Side-chain swaps in a nanobody directed at Desulfobotulus RecX

A phenylalanine on the last helix of RecX is the landmark of the site examined here, an aromatic ring among acidic and polar neighbours. The binder is a nanobody (VHH), numbered sequentially along its chain rather than by an antibody scheme. All structures and outcomes come from prediction, and no binding was measured.

RecX target: MSEDLSASQKNALAMALAMLSRRSLSRMELHRRLLKKGVGEKDADSVLTICMERGYIDENERAFQIVQSALRSGYGPRRIHADLRKGGIPDDLGERMLEESLKESGENILTRTALRKLSTIHENNPLKRKAKLYRFLISRGFPSPDILDFIQTLD

Starting nanobody: QVQLQESGGGLVQAGGSLRLSCAASGYGFSIFLMGWYRQAPGKEREFVAAINSDGTAGYADSVKGRFTISRDNAKNTVYLQMNSLKPEDTAVYYCAAHRLLYGRTTYWGQGTQVTVSS

Backbone model:
Amino acid sequence: MSEDLSASQKNALAMALAMLSRRSLSRMELHRRLLKKGVGEKDADSVLTICMERGYIDENERAFQIVQSALRSGYGPRRIHADLRKGGIPDDLGERMLEESLKESGENILTRTALRKLSTIHENNPLKRKAKLYRFLISRGFPSPDILDFIQTLD
Amino acid sequence: QVQLQESGGGLVQAGGSLRLSCAASGYGFSIFLMGWYRQAPGKEREFVAAINSDGTAGYADSVKGRFTISRDNAKNTVYLQMNSLKPEDTAVYYCAAHRLLYGRTTYWGQGTQVTVSS
């Protein structure tokens, strides 16, 4: 079986390996970067297949990085789903990674984000304070039932 | 099951300080959202302060700058340091532990009386 690569494919593969040595990339991210560097679509597709077959792409690690960054910034699942899609993570992998990460620390992220926001709200009226907090947490992508469970702890 | 016991309440002059403690027994203290609440005679219970498992704290406006909540996960204890006390702070103070995974489960202490005389 022939494994010979053309000169253009060898150059594209070397470029891909250099990019992957610096950080984890999804298939989509690597493909996009190769095209941006002027690699032809056919050569980029061939190199992507080689990188996948040889295990140079670790989409699990990339998905984990995307989720952890968003959680540290105080975002909820709806925003994290959007970030995973933007990063080219397949929906089933992204959903699994998010679920696993939230099981470990998910309630902590909402609660931390909510308490930090509460410290900036200067409102004596309990209903208005709760409304301001609710709107903020919705905008951060947290689910309404989880927000309401937290807000009940302020009663 | 989590059991909570408050201590440190008492009588204090206006402008004084008290430190409340809440000792928890049972599993899982380090994962709970811990809170202090108070109820004055004839009034509804109100939120005072809460502290997350990672140490992030939040306060009601009426106590900001005067009260500090803290926790010691090694001792399974949460504290409320109350400074610059006012007669309006007179109440029974309750400790609560909240678990917010898949709904809310809350455990309450029995309360400790704080009385601030003018």
């Amino acid at each position: 079986m022939s494994e010979d690569l053309s000169a253009s494919q060898k150059n594209a593969l070397a470029m891909a390996l250099a990019m992957l040595s610096r950080r984890s990339l999804s298939r989509m991210e690597l493909h996009r970067r190769l095209l941006k560097k002027g690699v032809g679509e056919k050569d980029a597709d061939s190199v992507l297949t080689i990188c996948m077959e040889r295990g140079y792409i670790d989409e699990n690690e990339r998905a984990f990085q995307i989720v952890q960054s968003a959680l540290r910034s105080g975002y909820g699942p709806r925003r994290i789903h959007a970030d995973l899609r933007k990063g080219g993570i397949p929906d089933d992998l992204g959903e699994r990674m998010l679920e696993e990460s939230l099981k470990e620390s998910g309630e902590n992220i909402l609660t931390r984000t909510a308490l930090r926001k509460l410290s900036t709200i200067h409102e004596n009226n309990p209903l208005k304070r709760k409304a301001k907090l609710y709107r903020f947490l919705i905008s951060r992508g947290f689910p309404s039932p989880d927000i309401l469970d937290f807000i009940q702890t302020l009663d | 099951q989590v059991q909570l016991q408050e201590s440190g309440g008492g009588l204090v002059q206006a402008g004084g300080s008290l430190r409340l403690s809440c000792a928890a027994s049972g599993y899982g203290f380090s994962i709970f959202l811990m809170g202090w609440y108070r109820q004055a005679p004839g009034k509804e219970r109100e939120f005072v302060a809460a502290i997350n498992s990672d140490g992030t704290a939040g306060y009601a406006d009426s106590v900001k700058g005067r009260f500090t909540i803290s926790r010691d996960n090694a001792k399974n204890t949460v504290y409320l340091q109350m400074n610059s006390l006012k007669p309006e702070d007179t109440a029974v103070y309750y400790c609560a532990a909240h678990r917010l995974l898949y709904g809310r489960t809350t455990y309450w202490g029995q309360g400790t009386q704080v009385t601030v005389s003018s």

In the starting model, binder L33 and L100 both rest on that phenylalanine, F150. CDR2 faces target N108, T111 and R112 on a second helix, while CDR3 reaches target E107, D149, Q152 and T153. Framework residues Y37 and F47 meet the target's C-terminal end. Each variant is made from, and compared with, the best design so far.

(1) G58→S is far inferior by the score and is dropped. The CDR2 glycine only grazes target L115, and with serine the model cannot place the nanobody reliably. So slight a contact does not explain the loss. Glycine may leave needed room against the helix, or permit a backbone shape that serine disfavors.

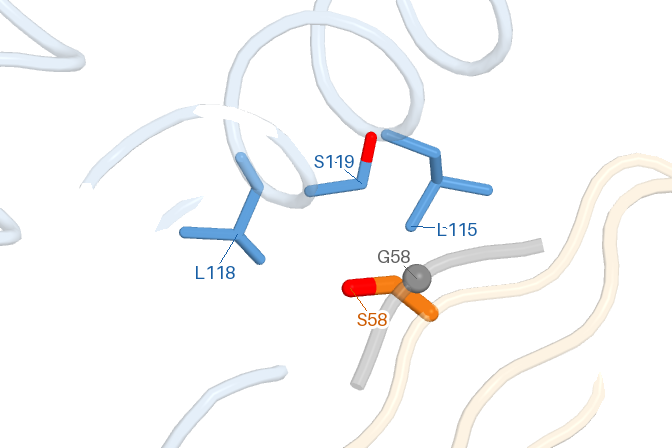
Binder G58→S near target L115, L118 and S119, with the old side chain in gray, the new one in orange and target residues in blue. Here and below, any dashes link polar atoms that lie close in one sampled model; the description keeps to bonds found in a majority of the models.

(2) S30→T + T106→S gives a superior score and becomes the best design so far. Neither position, in CDR1 and CDR3 respectively, touches the target consistently before or after. Both swaps keep a small hydroxyl side chain, and the contacts offer no reason for the gain or for crediting either one.

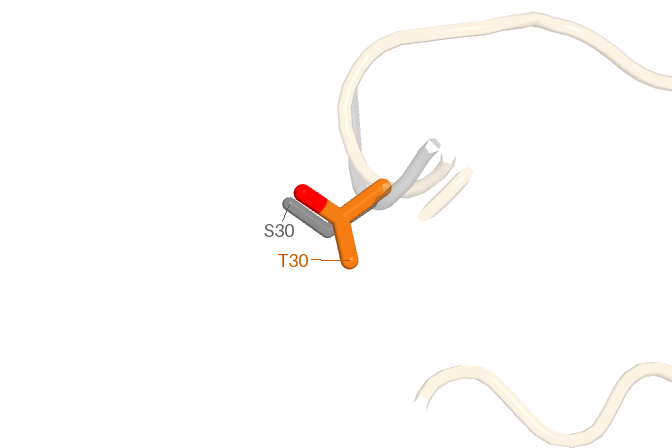
Binder S30→T, with no target residue close enough to draw.

(3) With R99→H + L100→H + L101→H, the design is far inferior by the score and is discarded. In this CDR3 stretch, R99 forms a salt bridge with target E107, and L101 brushes the same residue. L100 hydrogen-bonds to E107 through its backbone and packs against E107, D149 and F150. The histidine version has no dependable pose. Mostly neutral, polar rings may be poor substitutes for a positive charge and two leucines, though their effects cannot be separated.

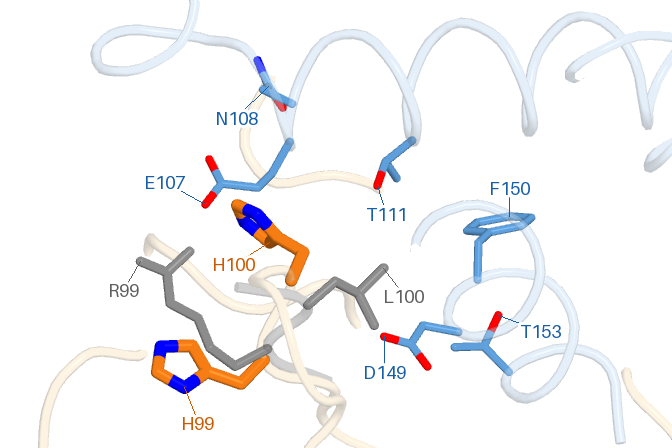
Binder L100→H and R99→H, with target residues including E107, D149 and F150.

(4) L100→H + R104→N also scores as far inferior and is not kept. Besides replacing the leucine on target F150, it shortens a CDR3 arginine that lies along target D149 and Q152 and hydrogen-bonds to Q152. Again no reliable complex emerges. L100→H is common to this variant and the previous one, which suggests, without isolating it, that the position prefers an aliphatic side chain.

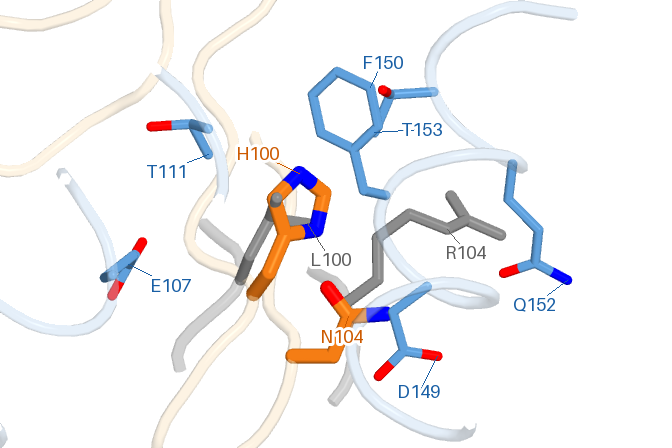
Binder L100→H and R104→N, with target residues including D149, F150 and Q152.

(5) I31→N + L33→N + D54→W is rejected as far inferior by the score. In CDR1, I31 only skims target E107, but L33 nestles against T111, F150 and T153. In CDR2, D54 pairs with target R112. The variant's placement is too uncertain to assign contacts. Making a nonpolar contact polar and replacing an ion pair with a bulky ring could each contribute.

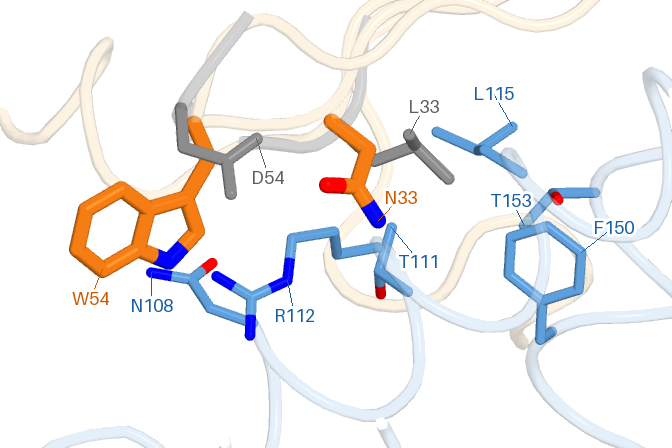
Binder D54→W and L33→N, laid onto the earlier design's pose, with target residues including T111, R112, F150 and T153.

(6) Y59→R leaves the score essentially unchanged, so tyrosine stays. This CDR2 residue makes only glancing contact with target L118, and arginine does likewise with L118 and S119. The position seems too peripheral for a change from aromatic to charged to matter much.

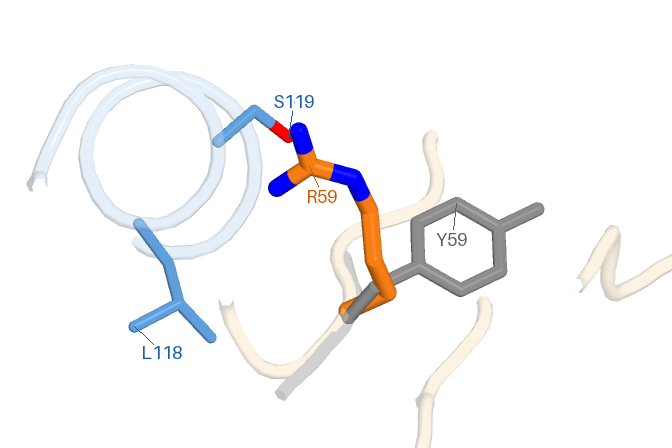
Binder Y59→R beside target L118 and S119.

(7) N52→L + R104→F is about level by the score and is not adopted. Binder N52 packs against target T111 and L115, whereas leucine contacts N108, T111 and R112. Phenylalanine at binder position 104 lies on target Q152 and T153, without arginine's hydrogen bond. Binder L101 gains packing on E107, but three more polar links disappear: binder S53 to target N108, and both R99 and the L100 backbone to E107. Nonpolar contact may be compensating for these losses.

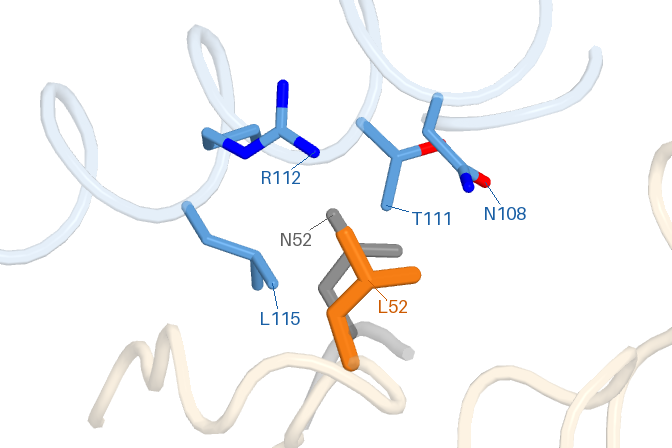
Binder N52→L among target N108, T111, R112 and L115.

(8) By the score, N52→D is far inferior, and asparagine is retained. Aspartate is nearly the same size, yet the packing on target T111 and L115 gives way to an unsettled pose. Since leucine is tolerated here in variant 7, the likely problem is a negative charge partly buried against the helix, even with target R112 nearby.

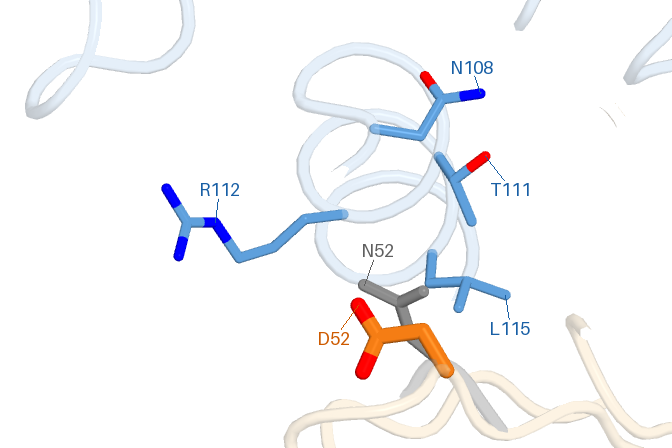
Binder N52→D with target N108, T111, R112 and L115.

(9) I51→M + T56→N + L100→R scores as far inferior and is set aside. In CDR2, methionine loses isoleucine's faint contact with target L115, while asparagine rests on R112 as threonine does. Arginine at position 100 keeps leucine's contacts and adds target T153. Binder N52, D54 and D61 gain hydrogen bonds to target T111, N108 and H122, respectively. However, binder L33 and N52 stop packing on T111, and the D54 salt bridge to R112 breaks. Looser packing and a charge against target F150 may outweigh the new bonds, but no swap is isolated.

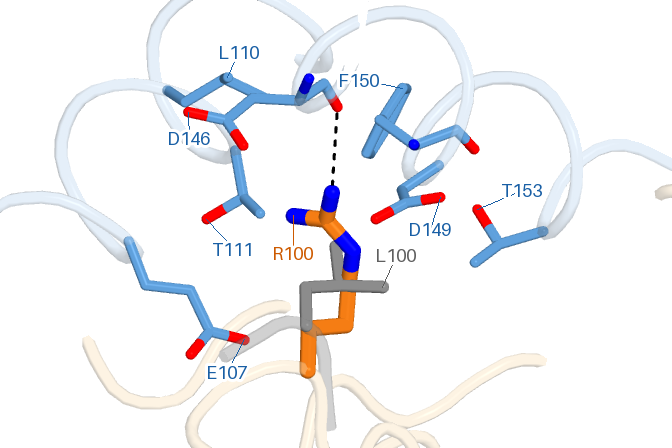
Binder L100→R, with target residues including E107, D149, F150 and T153.

(10) The pair T56→S + G103→W is inferior by the score and goes no further. Serine preserves threonine's contact with target R112. In CDR3, the glycine lightly touches target D149, and the tryptophan only brushes E107. Binder L101 gains packing on target E107 and D146, but R104 loses both its packing and its hydrogen bond with Q152. The large ring may shift the loop without finding a surface of its own.

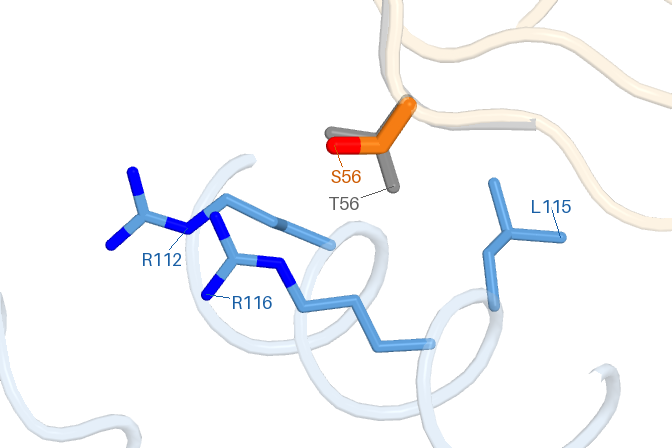
Binder T56→S near target R112, L115 and R116.

(11) For L33→F + A50→V + D54→E, the score is far inferior, and the variant is dropped. Beforehand, binder L33 sits on target T111, F150 and T153, A50 in CDR2 grazes L115, and D54 pairs with R112. Afterwards the nanobody docks elsewhere, with its F33 on target Y56, its V50 on target L17 and S21, and its E54 paired with target R54. The larger nonpolar side chains may overfill the original interface.

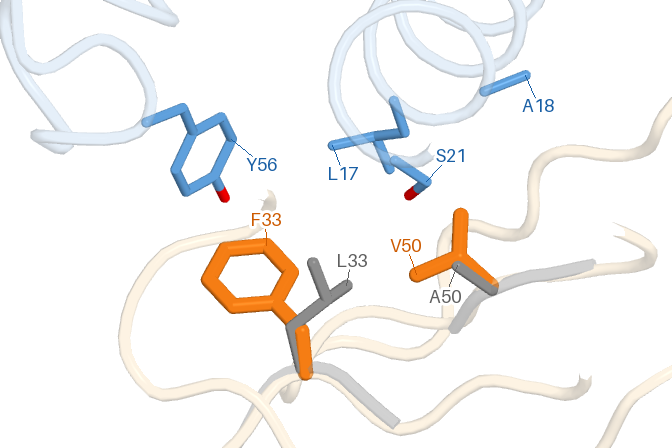
Binder L33→F and A50→V, with the old binder laid onto the new pose, near target L17, A18, S21 and Y56.

(12) T56→Y makes no clear difference to the score, and threonine remains. The ring extends this residue's contact from target R112 to R116 as well, and binder N52 trades packing on T111 for a hydrogen bond. The salt bridge from binder D54 to R112 is lost. Aromatic rings pack well on arginines, so the gain and loss may roughly cancel.

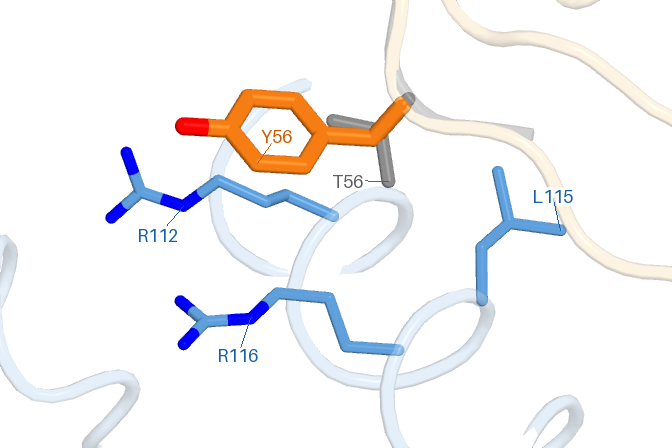
Binder T56→Y against target R112, L115 and R116.

(13) D54→E alone is superior by the score and is carried forward. Glutamate keeps the salt bridge with target R112 and adds packing on N108, while binder N52 switches from packing on T111 to hydrogen-bonding with it. The extra methylene probably lets the acid reach its partner while lying along the helix. This points to the other two swaps as the likelier trouble in variant 11.

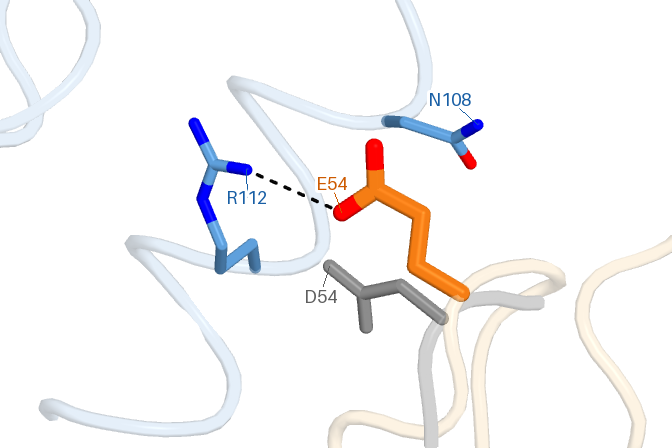
Binder D54→E with target N108 and R112.

(14) S53→G + A57→T + R99→K proves superior by the score, and all three swaps enter the best design so far. In CDR2, glycine maintains serine's hydrogen bond to target N108 using its backbone, and position 57 still only grazes L115. Lysine gives up arginine's packing and salt bridge with target E107, so that ion pair appears dispensable. Binder N52 gains a hydrogen bond to the N108 backbone, T56 packs on target L115, and L100 shifts its packing from E107 to L110. Binder F47 loses contact with target L118. CDR2 may be seated more closely, though the credit cannot be divided.

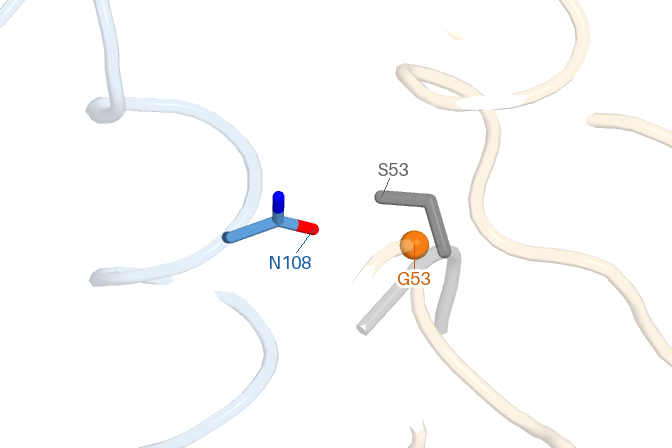
Binder S53→G next to target N108.

(15) L101→N yields an inferior score, so leucine is kept. By now this CDR3 leucine packs on target G106, E107 and D146, and its backbone hydrogen-bonds to E107. Asparagine keeps only that bond. Binder F47 regains target L118, but G53 loses its bond to N108 and L100 leaves L110. Even beside acidic residues, a nonpolar side chain seems useful, probably because it covers backbone and the carbon portions of their side chains.

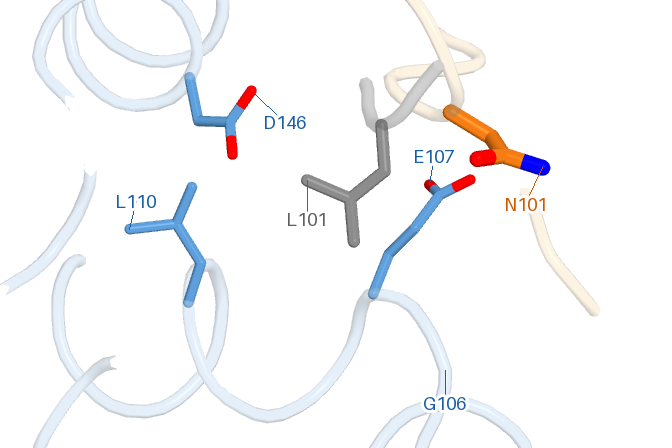
Binder L101→N with target G106, E107, L110 and D146.

(16) After T30→I the score is about the same, and the swap is not retained. The CDR1 threonine just reaches target N108, while isoleucine has no consistent partner. Binder N52 loses its bond to the N108 backbone and L100 its packing on target L110, apparently at little cost.

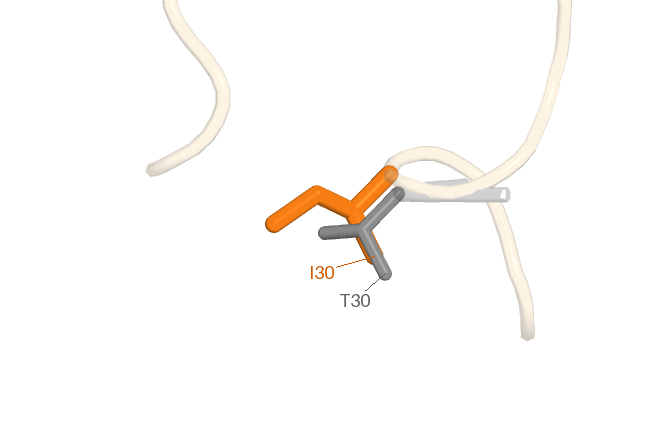
Binder T30→I, with no target residue near enough to be shown.

The overall best is variant 14, which carries S30→T + S53→G + D54→E + A57→T + R99→K + T106→S. It is far superior to the starting design by the score, although its predicted interface is only moderately confident.

Final nanobody: QVQLQESGGGLVQAGGSLRLSCAASGYGFTIFLMGWYRQAPGKEREFVAAINGEGTTGYADSVKGRFTISRDNAKNTVYLQMNSLKPEDTAVYYCAAHKLLYGRTSYWGQGTQVTVSS

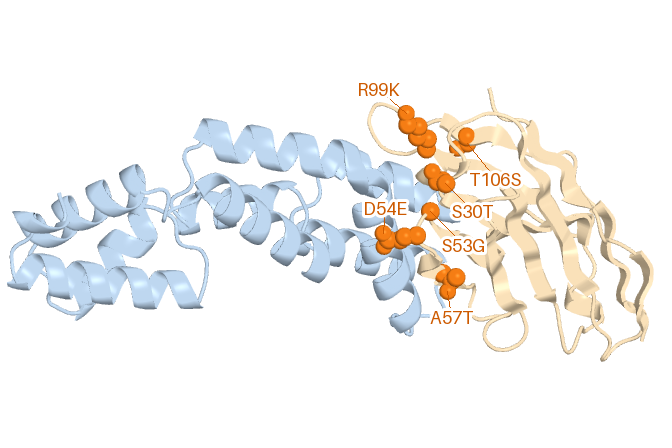
The whole final complex, with the target in pale blue, the binder in pale orange and the side chains that differ from the start as orange spheres.

The predictions favor a binder that covers target F150 and its surroundings with medium-sized aliphatic side chains: L33 on T111, F150 and T153, L100 on L110, D149 and F150, and L101 on G106, E107 and D146. Only the preference at 101 rests on a single swap. Against target N108, T111 and R112, they favor an uncharged residue at binder position 52, glutamate at 54 and glycine at 58. Binder R104 pairs with target D149 and hydrogen-bonds to Q152, although phenylalanine is tolerated there alongside N52→L. Binder Y37, F47 and H98 contact the target's last three residues but are untested, while positions 30 and 59 appear permissive. The changes to avoid, by these predictions, are an acid at 52, serine at 58 and asparagine at 101. Less certainly, they also disfavor polar or charged replacements at 33 and 100, and added bulk at 33, 50 or 103.